Q: What is the target?

A: A SAM-dependent methyltransferase from Bacillales, or possibly one domain of it.

Q: The binder is a nanobody, numbered sequentially along its chain.

The target sequence is: MTTSGQNILNRLIEQAKSPRGFLGSIMLGIMNRAHEGMNRWALELNPVQAGSVILDVGCGGGRAIQNLSRINPKGKICGIDYSHQAVTDSIRNNKEKVEQGIVEIRQASVSEVPYSKEYFDLITAFQTHYFWPDLEHDISELHRVLKPSGQLMIVSEQYKMNYHMKNYESQHDMLHLLERSGFRDVSVFEKEKRGWLCFLAIK

The starting nanobody is: QVQLQESGGGLVQPGGSLRLSCAASGSTSRIFRMGWYRQAPGKQRELVAAIRRSGITIYADSVKGRFTISRDNAKNTVYLQMNSLKPEDTAVYYCTALLLRTSDRYWGQGTQVTVSS

In silico complex, binder last:
Amino acid sequence: MTTSGQNILNRLIEQAKSPRGFLGSIMLGIMNRAHEGMNRWALELNPVQAGSVILDVGCGGGRAIQNLSRINPKGKICGIDYSHQAVTDSIRNNKEKVEQGIVEIRQASVSEVPYSKEYFDLITAFQTHYFWPDLEHDISELHRVLKPSGQLMIVSEQYKMNYHMKNYESQHDMLHLLERSGFRDVSVFEKEKRGWLCFLAIK
Amino acid sequence: QVQLQESGGGLVQPGGSLRLSCAASGSTSRIFRMGWYRQAPGKQRELVAAIRRSGITIYADSVKGRFTISRDNAKNTVYLQMNSLKPEDTAVYYCTALLLRTSDRYWGQGTQVTVSS
Repeated sequence: MTTSGQNILNRLIEQAKSPRGFLGSIMLGIMNRAHEGMNRWALELNPVQAGSVILDVGCGGGRAIQNLSRINPKGKICGIDYSHQAVTDSIRNNKEKVEQGIVEIRQASVSEVPYSKEYFDLITAFQTHYFWPDLEHDISELHRVLKPSGQLMIVSEQYKMNYHMKNYESQHDMLHLLERSGFRDVSVFEKEKRGWLCFLAIK
Repeated sequence: QVQLQESGGGLVQPGGSLRLSCAASGSTSRIFRMGWYRQAPGKQRELVAAIRRSGITIYADSVKGRFTISRDNAKNTVYLQMNSLKPEDTAVYYCTALLLRTSDRYWGQGTQVTVSS
């Protein structure tokens, strides 16, 4: 099931491109650098062990996959996205590593991850959990596909949680959900004054 | 506030071993991860090893199999056992602690490790 949030994001991106001119291009560049800064901050908090098998949930156009591939030598990066267009773009943007079998990108819902239990060392979600169809079930599905001692990392902005996640807008609600779902060592980190959040949990 | 006290650096021959220690004091209950970074002259500071309060470890590829990080929770102390040392391991080694919630990071003053060729 395609979420309306993905469609809304695509339309907002198109509207940002509608104003032609230097100022529109500067604003898009600033937004892209801010999101890269947040993801870099999270990966510095939780460094990737080289050789890991990683799933990126809601991989979009595959930019996070490119970054994960660079810092995860000798590993494997899998991506899923519900959007056919996102999968197509992500494969194109990661063509060489897809052809080499280092990157694998599939169209799938987080509600039915197309991998066996205990397959991944690390699961990442960079600003995508706002749009998952059934957060509690979907977290349980991610628990299923994680290896024992595997990690779940969810990176988010507090204001987007406030807007999109009415039953889980507080950090405490997310921590409690993760604990109820069978995760241990559940933690949250916040970048003061930026509103960036990083949730970490261990299977 | 967290204070970090490092010890154990020194001069050693290639193939030798050293054990670094880092004792944390102060507000230690919020420490999520402790570890070691190193910086060689003219190089950027890089992760060597880290250990979470849960015991989960991570190692730089260049030291995996040779270095072992461990934690004594009762003493709020982490250790780095460095075996099979190489000249390229020569650096200042910094202890670090990362706090829950705030993502505040604290650093020790550093201890020199020199592996003479």

Where is the site?

A: It spans the target's helix end and loop from L45 to Q49, and a strand surface including Q151, F189, L200 and I202, with D185 alongside. All structures here, and every gain, loss or tie, are computed rather than measured.

Q: How does the candidate F32N/L99V/R101Y fare?

A: It is predicted to bind far more weakly than the start, and has no reliable pose. In CDR1, F32 originally packs against the target's S187, F189 and L200. Small, polar asparagine probably covers that largely hydrophobic patch poorly, though the two CDR3 swaps may contribute.

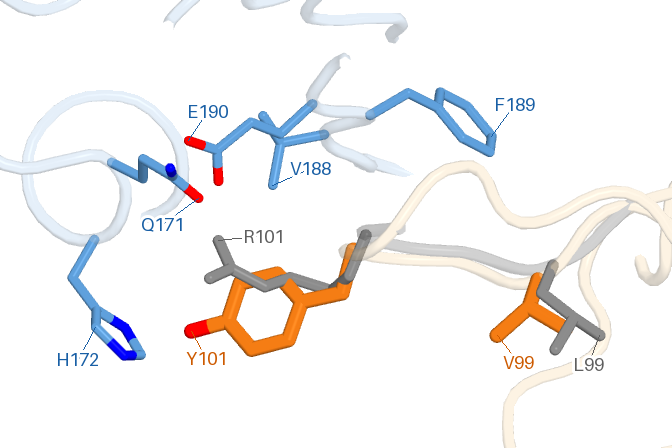
R101Y and L99V near target V188, F189 and E190, with old side chains gray, new ones orange and target residues blue. In every panel, a dashed line is a polar contact in that particular model; the text follows the consensus of the predictions, so the two can differ.

Q: What about R52K/S54D/S103G?

A: The calculation strongly disfavors it and cannot place it confidently. In CDR2, R52 normally hydrogen-bonds to target Q151 and pairs with D185, which also bonds to binder S54. Lysine lacks arginine's broad bonding group, and aspartate at 54 could repel D185.

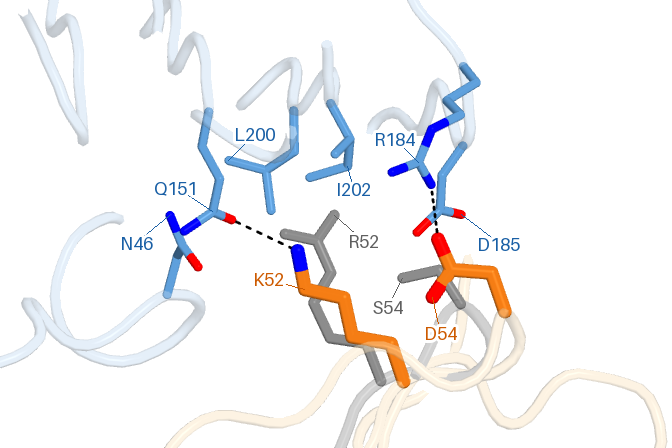
R52K and S54D near target Q151, D185 and I202.

Q: And R33F/R52Y?

A: The modelled interaction gets much weaker. Phenylalanine at 33, in CDR1, trades a hydrogen bond to the target's L45 backbone for packing on P47. Y52 keeps target Q151 and I202 and adds N46, but cannot form the salt bridge. Binder I58 also leaves P47 and V48. The new contacts apparently fail to compensate.

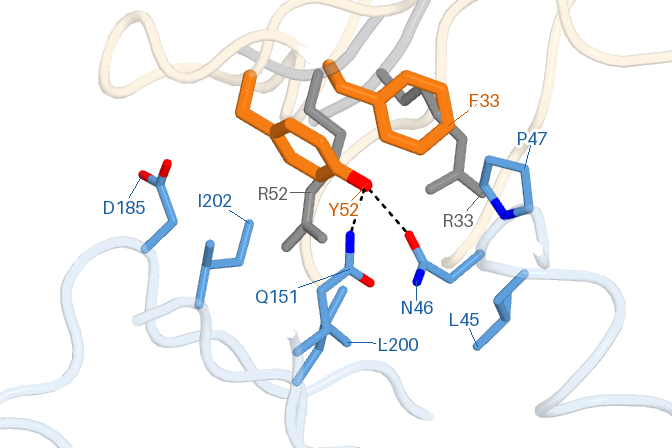
R52Y and R33F near target L45, N46, P47 and Q151.

Q: What happens with L99G/R101I in CDR3?

A: Predicted binding is far weaker, which the contacts do not explain. Position 99 still grazes target F189, and 101 keeps its backbone hydrogen bonds to V188 and E190. Glycine may loosen the loop, or branched isoleucine may constrain it.

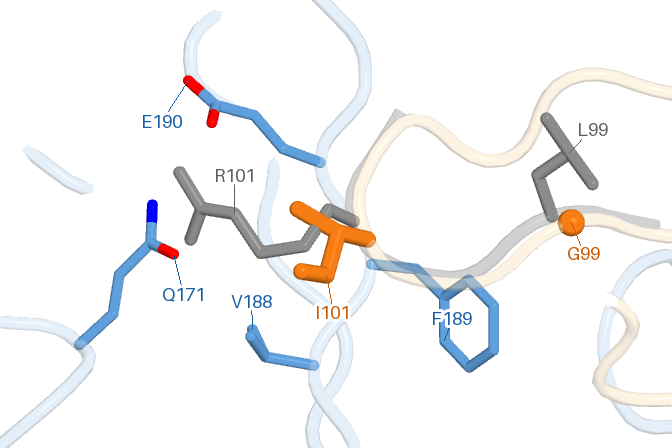
R101I and L99G near target V188, F189 and E190.

Q: How does I56L/Y59K/R101W compare?

A: The modelled interaction is about unchanged, so the start remains the running best. In CDR2, L56 packs on target Q151 and I202, where isoleucine only brushed S149 and R184. K59 retains the bond to target Q49, and W101 those to V188 and E190. These use the binder's backbone, which may explain the tolerance.

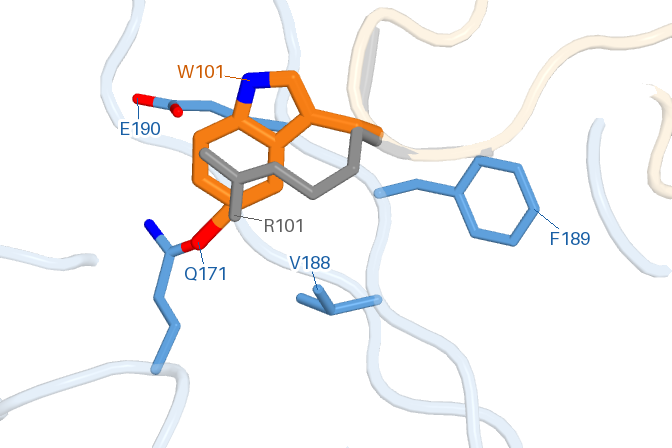
R101W near target V188, F189 and E190.

Q: What does S103G/D104E do?

A: It is predicted to bind more tightly and becomes the running best. Surprisingly, CDR3 loses contacts. Position 103 gives up packing on target F189 and a hydrogen bond to E190's backbone, while binder L98 and R101 let go of F189 and V188 respectively. Neither acid at 104 touches the target steadily. Glycine might relax the loop, but the contacts leave the gain unexplained.

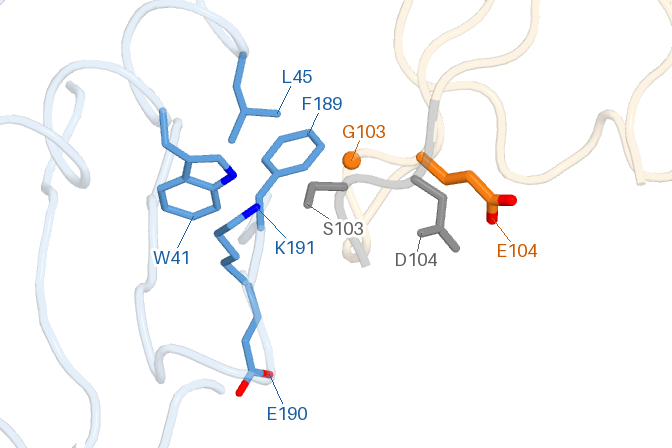
S103G and D104E near target L45, F189 and E190.

Q: On that background, what about S54T/T57I/I58P?

A: It is heavily disfavored, with no dependable pose. Before the swaps, S54 bonds to target D185, T57 skims Q49, and I58 lies against P47, V48 and Q49. Proline removes a backbone hydrogen-bond donor and could distort this end of CDR2, though its effect is not isolated.

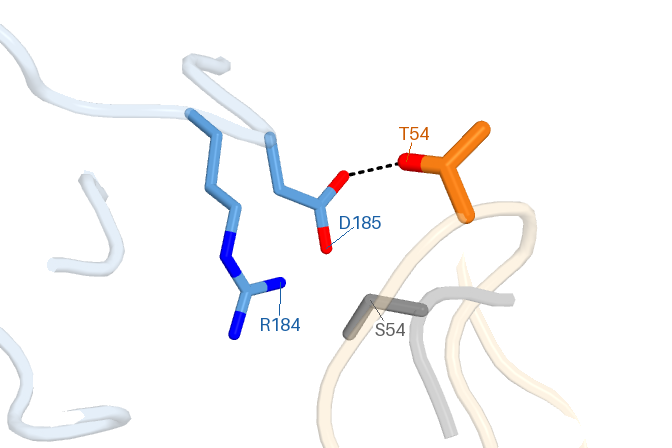
S54T beside target R184 and D185.

Q: And F32Y/Y59E/G103L?

A: Modelled binding weakens sharply, and the pose is uncertain. Tyrosine could push a hydroxyl into the patch at target F189 and L200 that F32 covers. Leucine may crowd the spot where G103 brushes L45 and F189, and glutamate adds charge where Y59's backbone meets Q49. Any of these could contribute.

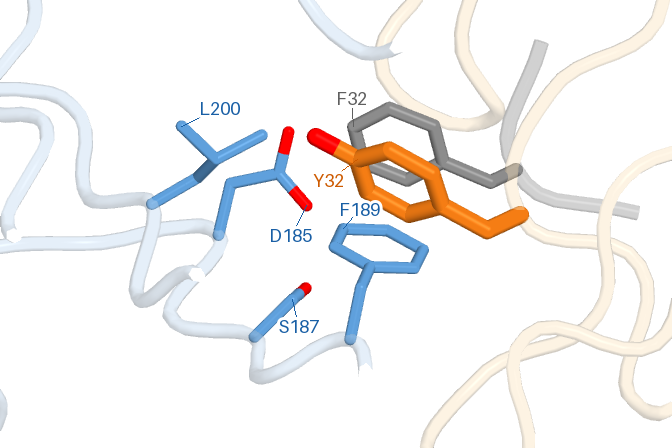
F32Y near target S187, F189 and L200.

Q: How does F32S/R33I/L100Q do?

A: This candidate is predicted to bind much more weakly, with no trustworthy placement. Serine cannot supply F32's broad packing surface, and isoleucine cannot donate R33's hydrogen bond to target L45. L100 only skims target S187 and F189 beforehand, so the CDR1 swaps are the likelier cause.

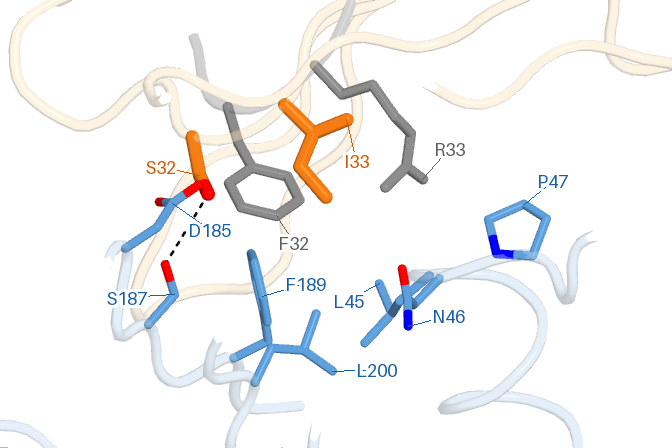
F32S and R33I near target L45, F189 and L200.

Q: What comes of R53S/S54V/I56L in CDR2?

A: The modelled interaction gets stronger, making this the running best. V54 packs on target D185 without serine's hydrogen bond, L56 settles against Q151 and I202, and binder L100 gains packing on F189. Position 53 has no steady contact before or after. R52 loses its salt bridge to target D185, suggesting that packing can substitute for polar bonds here. I56L also appears in an earlier tie, so it cannot take sole credit.

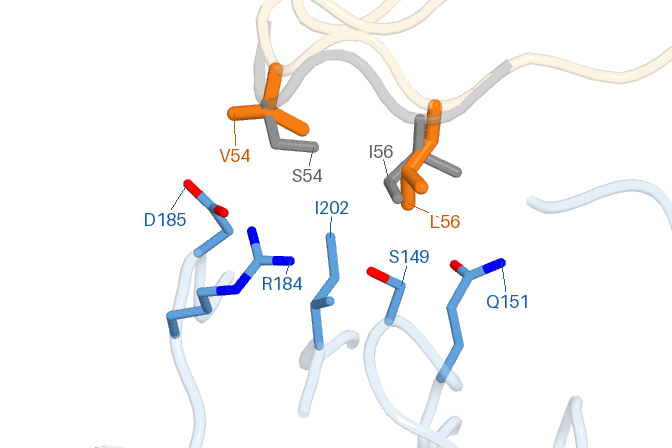
I56L and S54V near target Q151, D185 and I202.

Q: What about R33K/R52T/L99V?

A: The calculation disfavors it by a wide margin and finds no convincing pose. Threonine is probably too short to reach target Q151 and I202 as R52 does, and lysine may not reproduce R33's bond to L45. L99 has little contact with the target, but could matter for CDR3's shape.

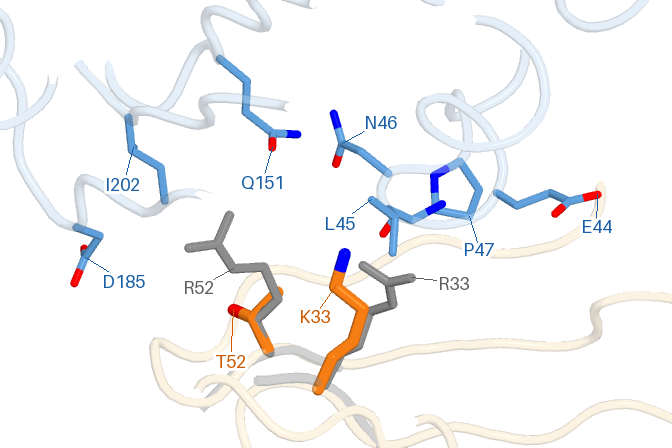
R33K and R52T, laid onto the earlier design's pose, near target L45, Q151 and I202.

Q: And V54Y/L99S/R105N?

A: Predicted binding becomes far weaker. Y54 extends valine's packing from target D185 to R184 and I202, and R52 regains its salt bridge. In CDR3, however, S99 still only grazes target F189, N105 drops a faint contact with E44, and R101 loses its backbone bond to E190. A disturbed CDR3 may outweigh the added contacts.

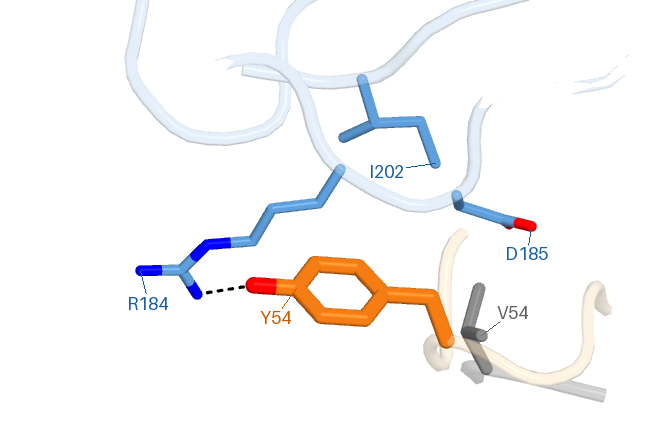
V54Y near target R184, D185 and I202.

Q: How does R33E/I58T fare?

A: The modelled interaction weakens greatly. Glutamate cannot donate a hydrogen bond to the target's L45 backbone and hardly touches that residue. T58 keeps Q49 but leaves P47 and V48. Binder R52 exchanges packing on I202 for a bond to N46, and Y59 loses its bond to Q49. Charge reversal at 33 is a plausible cause.

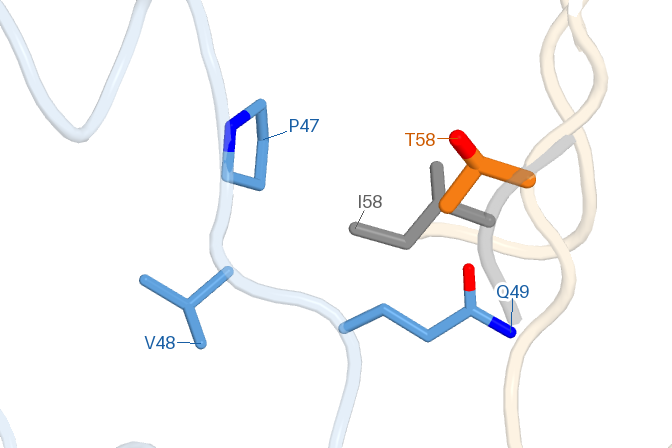
I58T near target P47, V48 and Q49.

Q: What does R101Y/R105Y change?

A: Predicted binding stays roughly level, and the running best stands. Y101 keeps the backbone bond to target E190, adds another hydrogen bond there, and packs on V188 and E190. Y105 bonds to the backbone of E44, which arginine merely brushed. These extra CDR3 contacts bring no clear benefit.

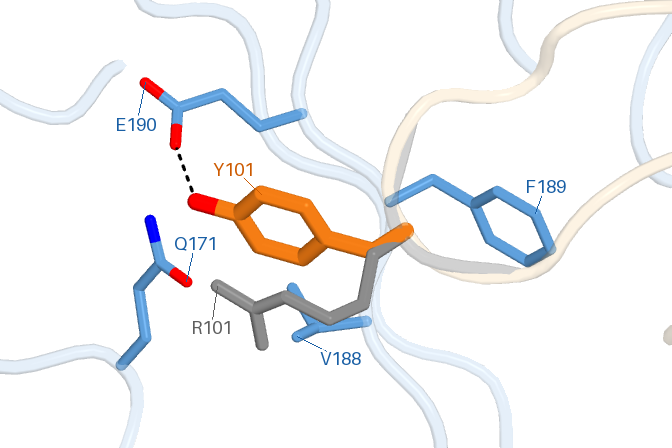
R101Y near target V188, F189 and E190.

Q: And I58T/L100K/R105K?

A: The calculation favors it, and it becomes the running best. T58 again keeps only target Q49, while binder R33 gains packing on P47. K100 just skims F189, where leucine packed on S187 and F189, and K105 has no steady contact. These mostly lighter contacts do not explain the gain. Since I58T is tolerated here, R33E looks more responsible for the earlier loss.

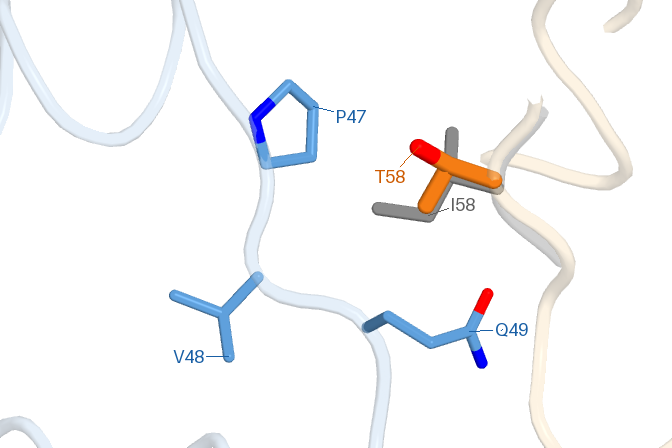
I58T beside target P47, V48 and Q49.

Q: Which design is best overall?

A: That one, carrying R53S/S54V/I56L/I58T/L100K/S103G/D104E/R105K. It is predicted to bind far more tightly than the start, with a confidently modelled interface.

Its sequence is: QVQLQESGGGLVQPGGSLRLSCAASGSTSRIFRMGWYRQAPGKQRELVAAIRSVGLTTYADSVKGRFTISRDNAKNTVYLQMNSLKPEDTAVYYCTALLKRTGEKYWGQGTQVTVSS

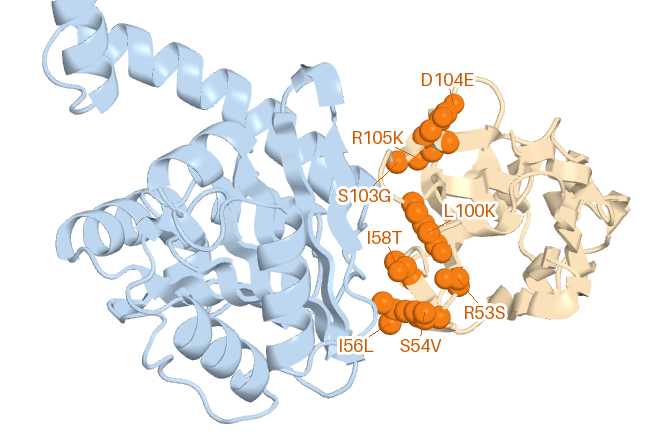
The whole final complex, with the target pale blue, the binder pale orange and side chains that differ from the start as orange spheres.

Q: What does this target want from a binder?

A: The predictions favor hydrophobic cover for target F189, L200 and L45, supplied by binder F32 and L98. They favor arginine at 33, bonding to L45's backbone, and at 52, reaching Q151 and I202. Compact nonpolar side chains at 54 and 56 suit target D185 and Q151, and threonine at 58 suffices against Q49. Binder 59 and 101 hold target Q49 and E190 through backbone bonds and accept some different side chains. In the framework, L47 packs on target P47, and D61 meets A50 and pairs with K74.

The predictions argue against replacing binder F32, R33, R52 or L99, and against aspartate at 54 or proline at 58. Those swaps always come with others, so the blame is inferred. Extra contacts alone do not ensure tighter predicted binding.